Nanobody substitutions against a DUF2158 domain-containing protein

A phenylalanine projecting from a glycine-rich loop is the landmark of this site on a DUF2158 domain-containing protein from Alphaproteobacteria. Beside it lie strands bearing both aliphatic and charged side chains. The structures here are computed, and every effect on binding is a model's judgement of the predicted interface, with nothing measured.

Target sequence: MSQKFQTGDLVRLRSGGPTMTIVQVIKSFGGGESDVRCNWFAEAKGEQKVSESVFPMAALEAASKPSDE

Starting nanobody: QVQLQESGGGLVQAGDSLRLSCAASGRTFSIHEVGWFRQAPGKEREFVAGIILISGKTHYADFVKGRFTISRDNVKNTVYLQMNSLKPEDTAVYYCAAMALSLTIYNPGVPVYWGQGTQVTVSS

Backbone model:
Amino acid sequence: MSQKFQTGDLVRLRSGGPTMTIVQVIKSFGGGESDVRCNWFAEAKGEQKVSESVFPMAALEAASKPSDE
Amino acid sequence: QVQLQESGGGLVQAGDSLRLSCAASGRTFSIHEVGWFRQAPGKEREFVAGIILISGKTHYADFVKGRFTISRDNVKNTVYLQMNSLKPEDTAVYYCAAMALSLTIYNPGVPVYWGQGTQVTVSS
């Protein structure tokens, strides 16, 4: 199982947290397991901020938009 | 704007060990993965080993598992390749490569930086 998700997919950490969008799949050297760069929105006092980080693909599960939950 | 310098190559006999070093400088905080590749004369460059710097997770080409170990020293910004039980077939120029990540939503690049290479020669 080399890759479960692709750019544009909605995911969240299996441990919890916000719904995130995958913006890039980062292939490891030599065909190793891919990591993914994700963006998500955080809101404080009516101001939205875009956060970004990189996660192992194995740490993620499929998610839906927050408004659909 | 990452610079890499390999060292530790040389001439050794079959069965010997060598440790290669890859010292990184510049914007080292941006490096996501470091890998070792090698290229023998007349052959294509091939992957040897890689390490994800934040997690320490390693992976290896099938042909070198068990003999080579990749490791890191985060304080020195240096990645190592410990090569044991060397064979004449391991003779090659060894290159380190660094995969950097741009962490902006507008330019999510994955530039790769290469060192100049270090020669490893294994005589029978």
């Amino acid at each position: 199982m080399s890759q479960k998700f692709q750019t544009g997919d909605l995911v969240r950490l299996r441990s919890g947290g916000p719904t995130m969008t995958i913006v890039q799949v980062i292939k490891s050297f030599g065909g190793g397991e891919s990591d993914v760069r994700c963006n998500w929105f955080a809101e404080a006092k009516g101001e939205q901020k875009v956060s970004e980080s990189v996660f192992p693909m194995a740490a993620l599960e499929a998610a839906s938009k927050p408004s659909d939950e | 704007q990452v610079q890499l310098q390999e060292s530790g190559g040389g001439l050794v006999q079959a069965g010997d060990s060598l440790r290669l070093s890859c010292a990184a400088s510049g914007r080292t905080f941006s490096i996501h993965e470091v890998g070792w590749f090698r290229q023998a004369p007349g052959k294509e460059r091939e992957f040897v080993a890689g390490i994800i710097l934040i997690s320490g997770k390693t992976h290896y080409a099938d042909f070198v598992k068990g003999r080579f170990t990749i490791s890191r020293d985060n304080v020195k910004n240096t990645v190592y390749l410990q090569m044991n039980s060397l064979k004449p077939e391991d003779t090659a120029v060894y290159y380190c490569a660094a995969m950097a990540l741009s962490l902006t939503i507008y330019n999510p690049g994955v530039p790769v930086y290469w060192g100049q290479g270090t020669q490893v020669t294994v005589s029978s």

Numbering is sequential along each chain. Initially, the binder surrounds target Phe29 with framework Phe37 and Phe47, CDR1 Glu33, and CDR3 Ala97, Met99 and Val112. Binder His32 hydrogen-bonds to target Asp35, while CDR3 reaches across to the strands. Each round alters the parent, meaning the best design so far.

Round 1, L103G+T104N, scores level with the parent, which is kept. In CDR3, position 103 only grazes target Arg37 as either leucine or glycine, and 104 has no steady partner. The leucine side chain seems to contribute little.

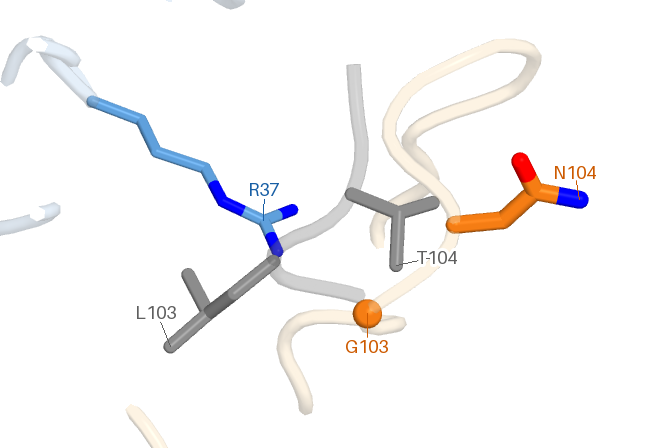
L103G+T104N near target Arg37, with the old binder laid onto the new pose; close-ups show old side chains gray, new ones orange and target residues blue. In every panel, a dashed line is a polar contact in that particular model; the text follows the consensus of the predictions, so the two can differ.

Round 2, H32D+G35S+S102G+P108L, is far less likely to bind, by the model. The parent's His32 bonds to target Asp35, its Gly35 skims Phe29, and its Ser102 and Pro108 backbones bond to Arg37 and Gln24. Aspartate at 32 could repel Asp35, but the variant cannot be placed reliably, so the cause is open.

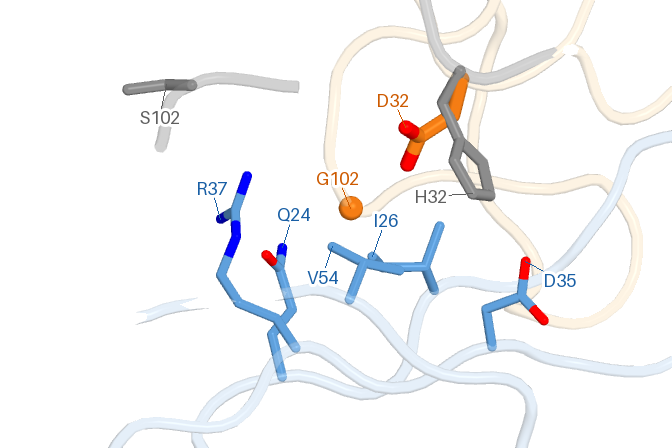
H32D and S102G laid onto the parent's pose, with target Gln24, Ile26, Asp35, Arg37 and Val54.

For round 3, G35S+I105L, the predicted effect is strongly negative. Again no dependable complex emerges. Since binder Ile105 has no steady contact in the parent, suspicion falls on Gly35 in CDR1, where a side chain might crowd the space around target Phe29.

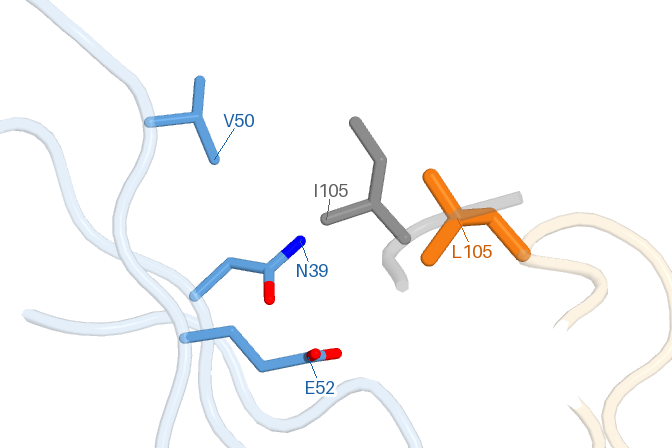
I105L with target Asn39, Val50 and Glu52.

Round 4, G35M+H59T+S102L+P108Q, scores far below the parent. Its placement is uncertain too. Besides filling position 35, it removes the CDR2 histidine that hydrogen-bonds to target Ser28 and the Phe29 backbone, and alters CDR3. Any of these could matter.

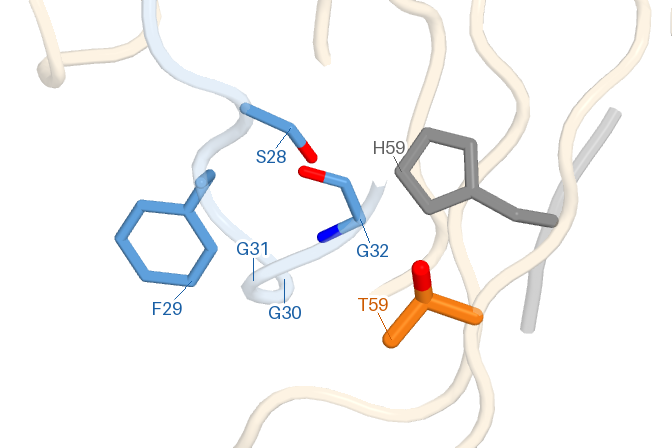
H59T with the target loop from Ser28 to Gly32.

Round 5, K57R+P111S, is predicted to bind more tightly and becomes the parent. In CDR2, Lys57 forms a salt bridge with target Glu33, whereas Arg57 bonds to that residue's backbone and pairs with Asp35. The broad guanidinium group plausibly suits this acidic patch. Binder position 111 has no steady contact either way, though losing proline could reshape CDR3: Pro108 now rests against target Gln24 without its backbone bond.

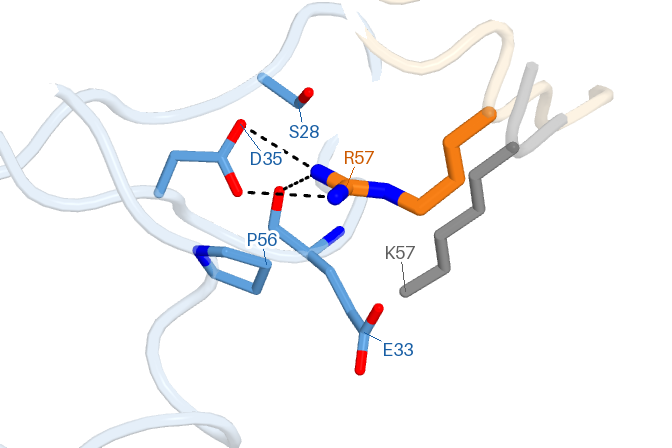
K57R with target Ser28, Glu33, Asp35 and Pro56.

In round 6, Y106G+P108Y is predicted to be advantageous and is carried forward. Where binder Pro108 meets only Gln24, Tyr108 lies against target Val23, Gln24 and Arg37, restores the backbone bond to Gln24 and hydrogen-bonds to Glu52. A ring with a polar tip fits this mixed surface. Binder Tyr106 has no steady partner, and its replacement glycine brushes Glu52, perhaps letting the loop settle. Binder His59 also gains a bond to the target Gly32 backbone.

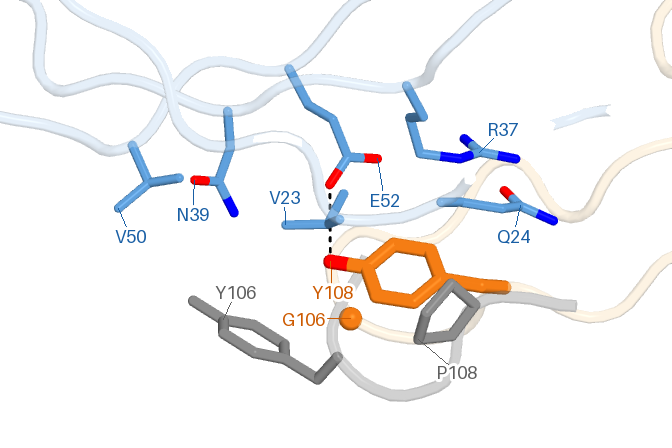
P108Y and Y106G with target Val23, Gln24, Arg37, Asn39, Val50 and Glu52.

Round 7, S102L+V112T, makes no real predicted difference and is not kept. Binder position 102 bonds to target Arg37 through its backbone, which leucine can do equally well, and threonine, shaped like valine, still meets Phe29. Binder His59 loses its Gly32 bond and Ile105 its contact with Glu52, at no evident net cost.

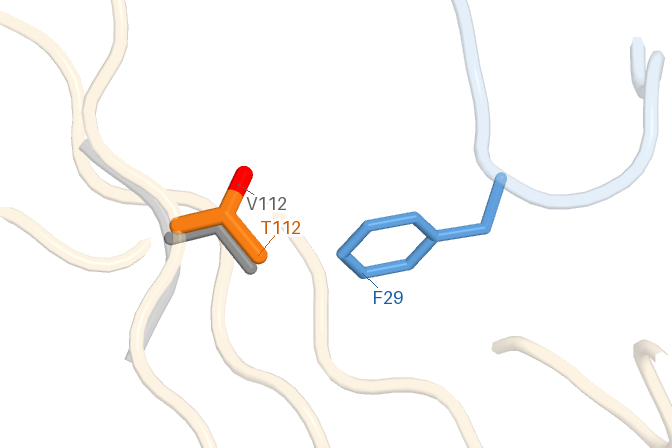
V112T beside target Phe29.

Round 8, A97R+S102N, is predicted to be tolerated, leaving the parent in place. Binder Asn102 keeps the backbone bond to target Arg37. Arg97 contacts Phe29 as alanine does, while binder Val112 loses that contact, so the long side chain may simply stand in for its neighbour.

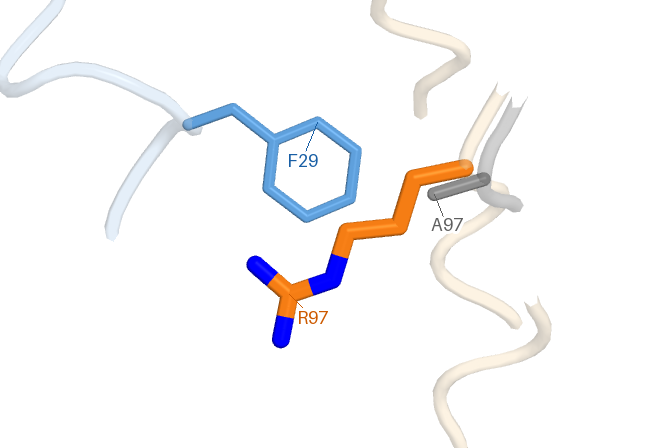
A97R beside target Phe29.

With R57K+Y108R, round 9 scores about even, and the parent stays. The parent's Arg57 now pairs with both target Glu33 and Asp35, but lysine reaches only Glu33. Binder Arg108 retains the Val23 and Gln24 contacts and forms a salt bridge with Glu52, at the price of approaching positive Arg37. Binder Gly106 adds a backbone bond to Glu52. Gains and losses may cancel.

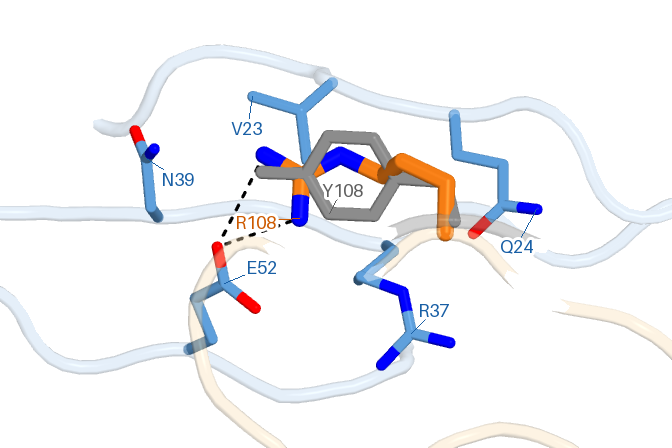
Y108R with target Val23, Gln24, Arg37, Asn39 and Glu52.

Round 10, H32D+S102Y+I105H+Y108M, is predicted to be severely damaging. Binder Asp32 replaces a hydrogen bond to target Asp35 with a close approach of like charges. Tyr102 loses the Arg37 backbone bond, and His105 gives up isoleucine's contacts with Val50 and Glu52. Met108 still meets Gln24 and Arg37 but lacks tyrosine's hydrogen bonds and Val23 contact. The blame cannot be divided among them.

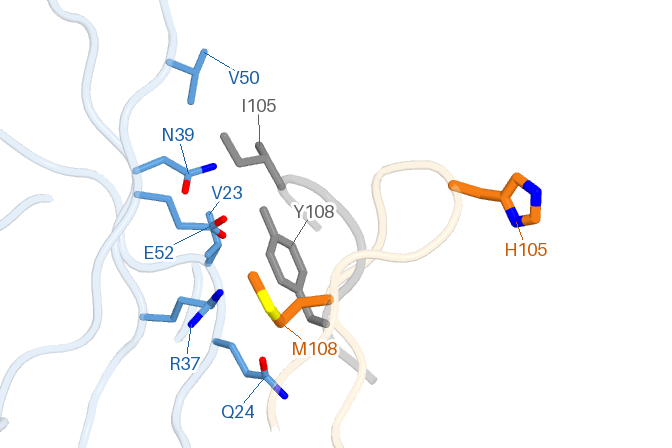
Y108M and I105H with target Val23, Gln24, Arg37, Asn39, Val50 and Glu52.

Round 11, H32Y+G35M, is predicted to bind much more weakly. Binder Tyr32 preserves the bond to target Asp35 and adds contact with Ile26, and Met35 presses against Phe29. However, binder Glu33 stops leaning on Phe29 and His59 lets go of Gly32. Extra bulk may displace the target loop, which would fit the earlier variants at binder position 35.

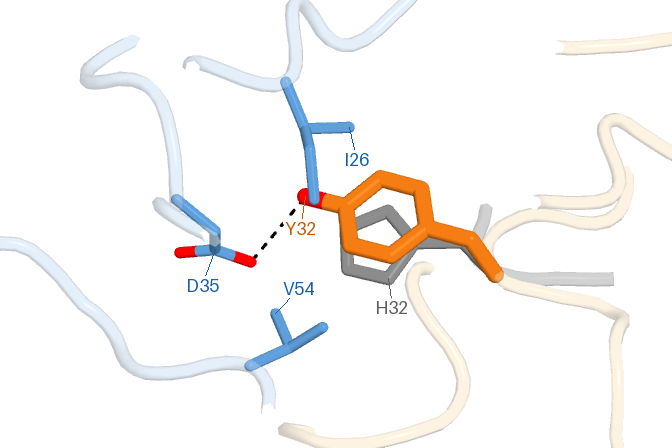
H32Y with target Ile26, Asp35 and Val54.

The predicted effect of round 12, T104A+V112D, is neutral, so neither substitution is kept. Binder position 104 grazes target Glu52 either way. Asp112 only brushes Phe29, and the His59 bond to Gly32 goes. That a charge is accepted suggests 112 lies at the rim of the binder's pocket.

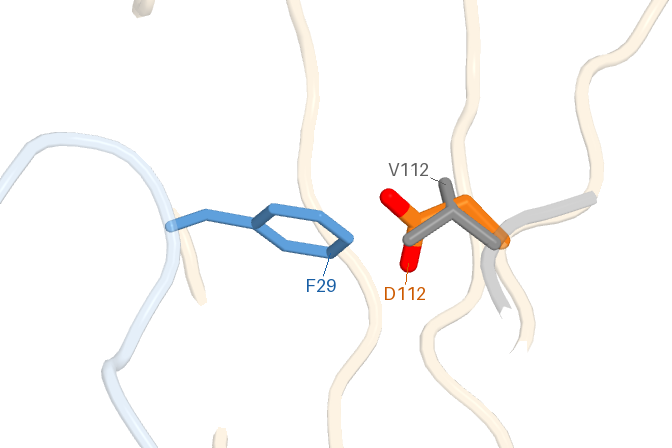
V112D beside target Phe29.

Round 13, A98P+M99L, scores far below the parent. There, binder Ala98 skims target Phe29 and Met99 sits against it, but the variant has no trustworthy arrangement. Proline could distort the base of CDR3, or branched leucine could fit worse than flexible methionine.

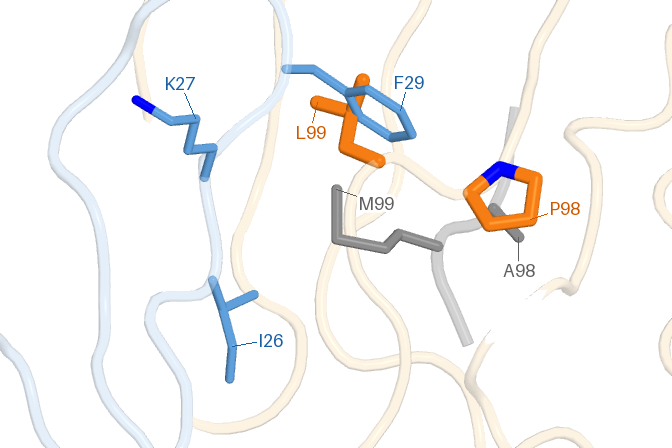
M99L and A98P laid onto the parent's pose, with target Ile26, Lys27 and Phe29.

Round 14, V34I+G35S+H59D+A98P, is much less likely to bind, by the model. Binder positions 34, 35 and 98 all border target Phe29 in the parent, and His59 bonds to the Gly30 and Gly32 backbones. Crowding and a lost hold on the loop are both plausible, though the model offers no reliable complex to check.

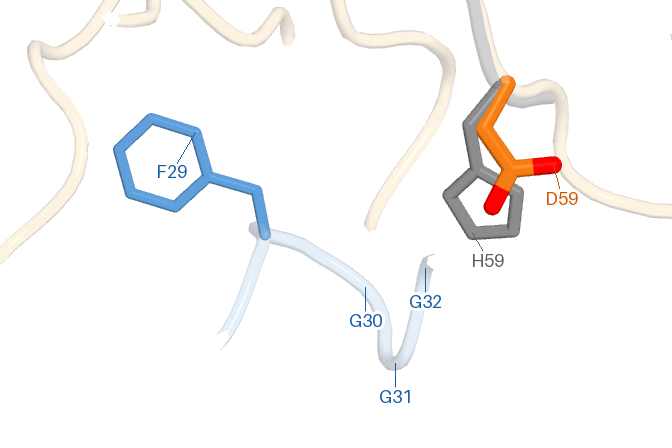
H59D laid onto the parent's pose, with target Phe29, Gly30, Gly31 and Gly32.

For round 15, I52Y+A98L, the predicted effect is negative. In CDR2, Ile52 only skims target Ser28 and Asp35, while tyrosine contacts both and bonds to Ser28 and the Glu33 backbone. Binder His59 trades its Gly32 bond for Ser28, His32 loses its bond to Asp35, and Arg57 its bond to the Glu33 backbone. The tyrosine seems to displace existing partners, although Leu98, still just brushing Phe29, may contribute.

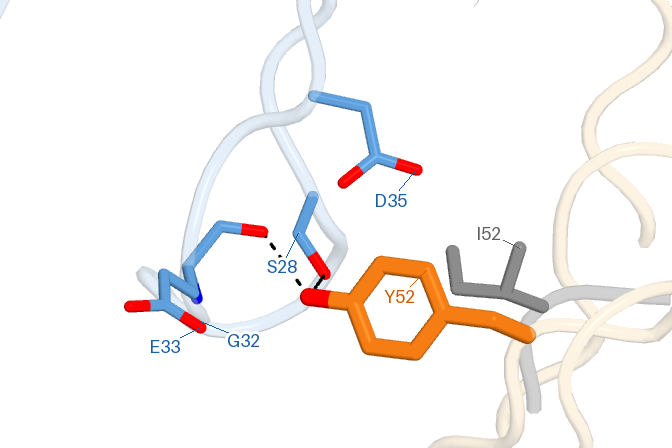
I52Y with target Ser28, Gly32, Glu33 and Asp35.

Round 16, I54K+L101I+T104D+N107D, scores above the parent and replaces it. Binder Ile101 keeps leucine's contact with target Ile26. Asp107 now lightly touches Arg37, a possible charge attraction, and Gly106 gains a backbone bond to Glu52. Binder position 54 remains without a steady partner, and 104 still only grazes Glu52. These modest shifts do not single out a cause.

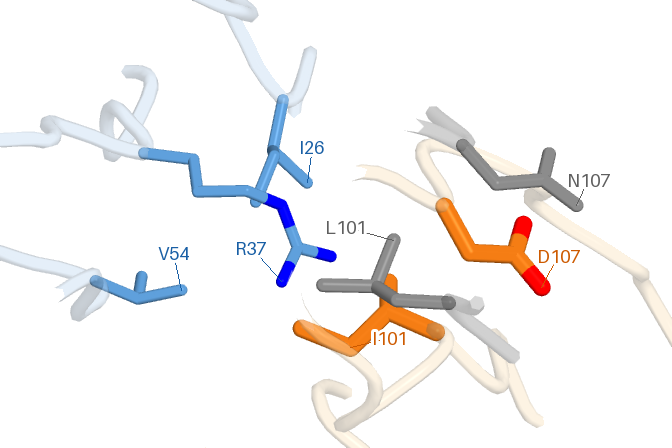
L101I and N107D with target Ile26, Arg37 and Val54.

The best design overall carries I54K+K57R+L101I+T104D+Y106G+N107D+P108Y+P111S. It scores far above the start, with a confidently predicted interface.

Final nanobody: QVQLQESGGGLVQAGDSLRLSCAASGRTFSIHEVGWFRQAPGKEREFVAGIILKSGRTHYADFVKGRFTISRDNVKNTVYLQMNSLKPEDTAVYYCAAMAISLDIGDYGVSVYWGQGTQVTVSS

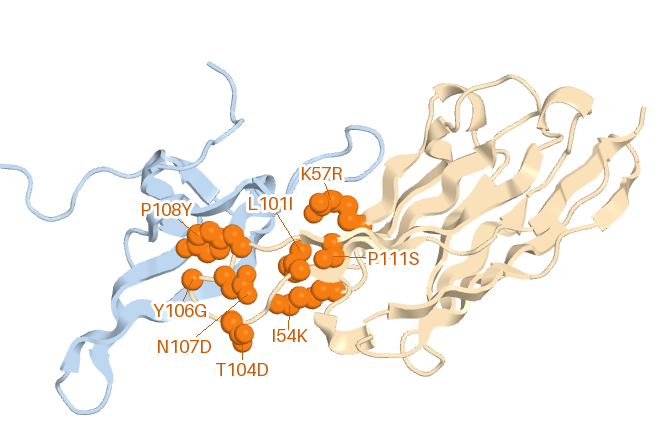
The final complex, with the target pale blue, the binder pale orange and side chains that differ from the start as orange spheres.

The predictions favor a roomy, largely hydrophobic pocket for target Phe29, built from binder Phe37, Phe47 and Met99, with Glu33 and His59 hydrogen-bonding to the loop. They favor keeping binder Gly35 and Ala98: every variant replacing either scores lower, although neither is changed alone. Binder positions 97 and 112 are more forgiving.

Facing target Glu33 and Asp35, the model prefers a hydrogen-bonding histidine at binder 32 and a positive side chain at 57, arginine in the best design. Along the strands, it favors an aliphatic residue at binder 101 against Ile26, backbone bonds from 102 and glycine 106, and a long, polar-tipped side chain at 108, tyrosine or possibly arginine, spanning Val23, Gln24 and Glu52. It disfavors combinations that put an acid beside target Asp35, proline at binder 98, or bulk that gains contacts by disrupting existing hydrogen bonds.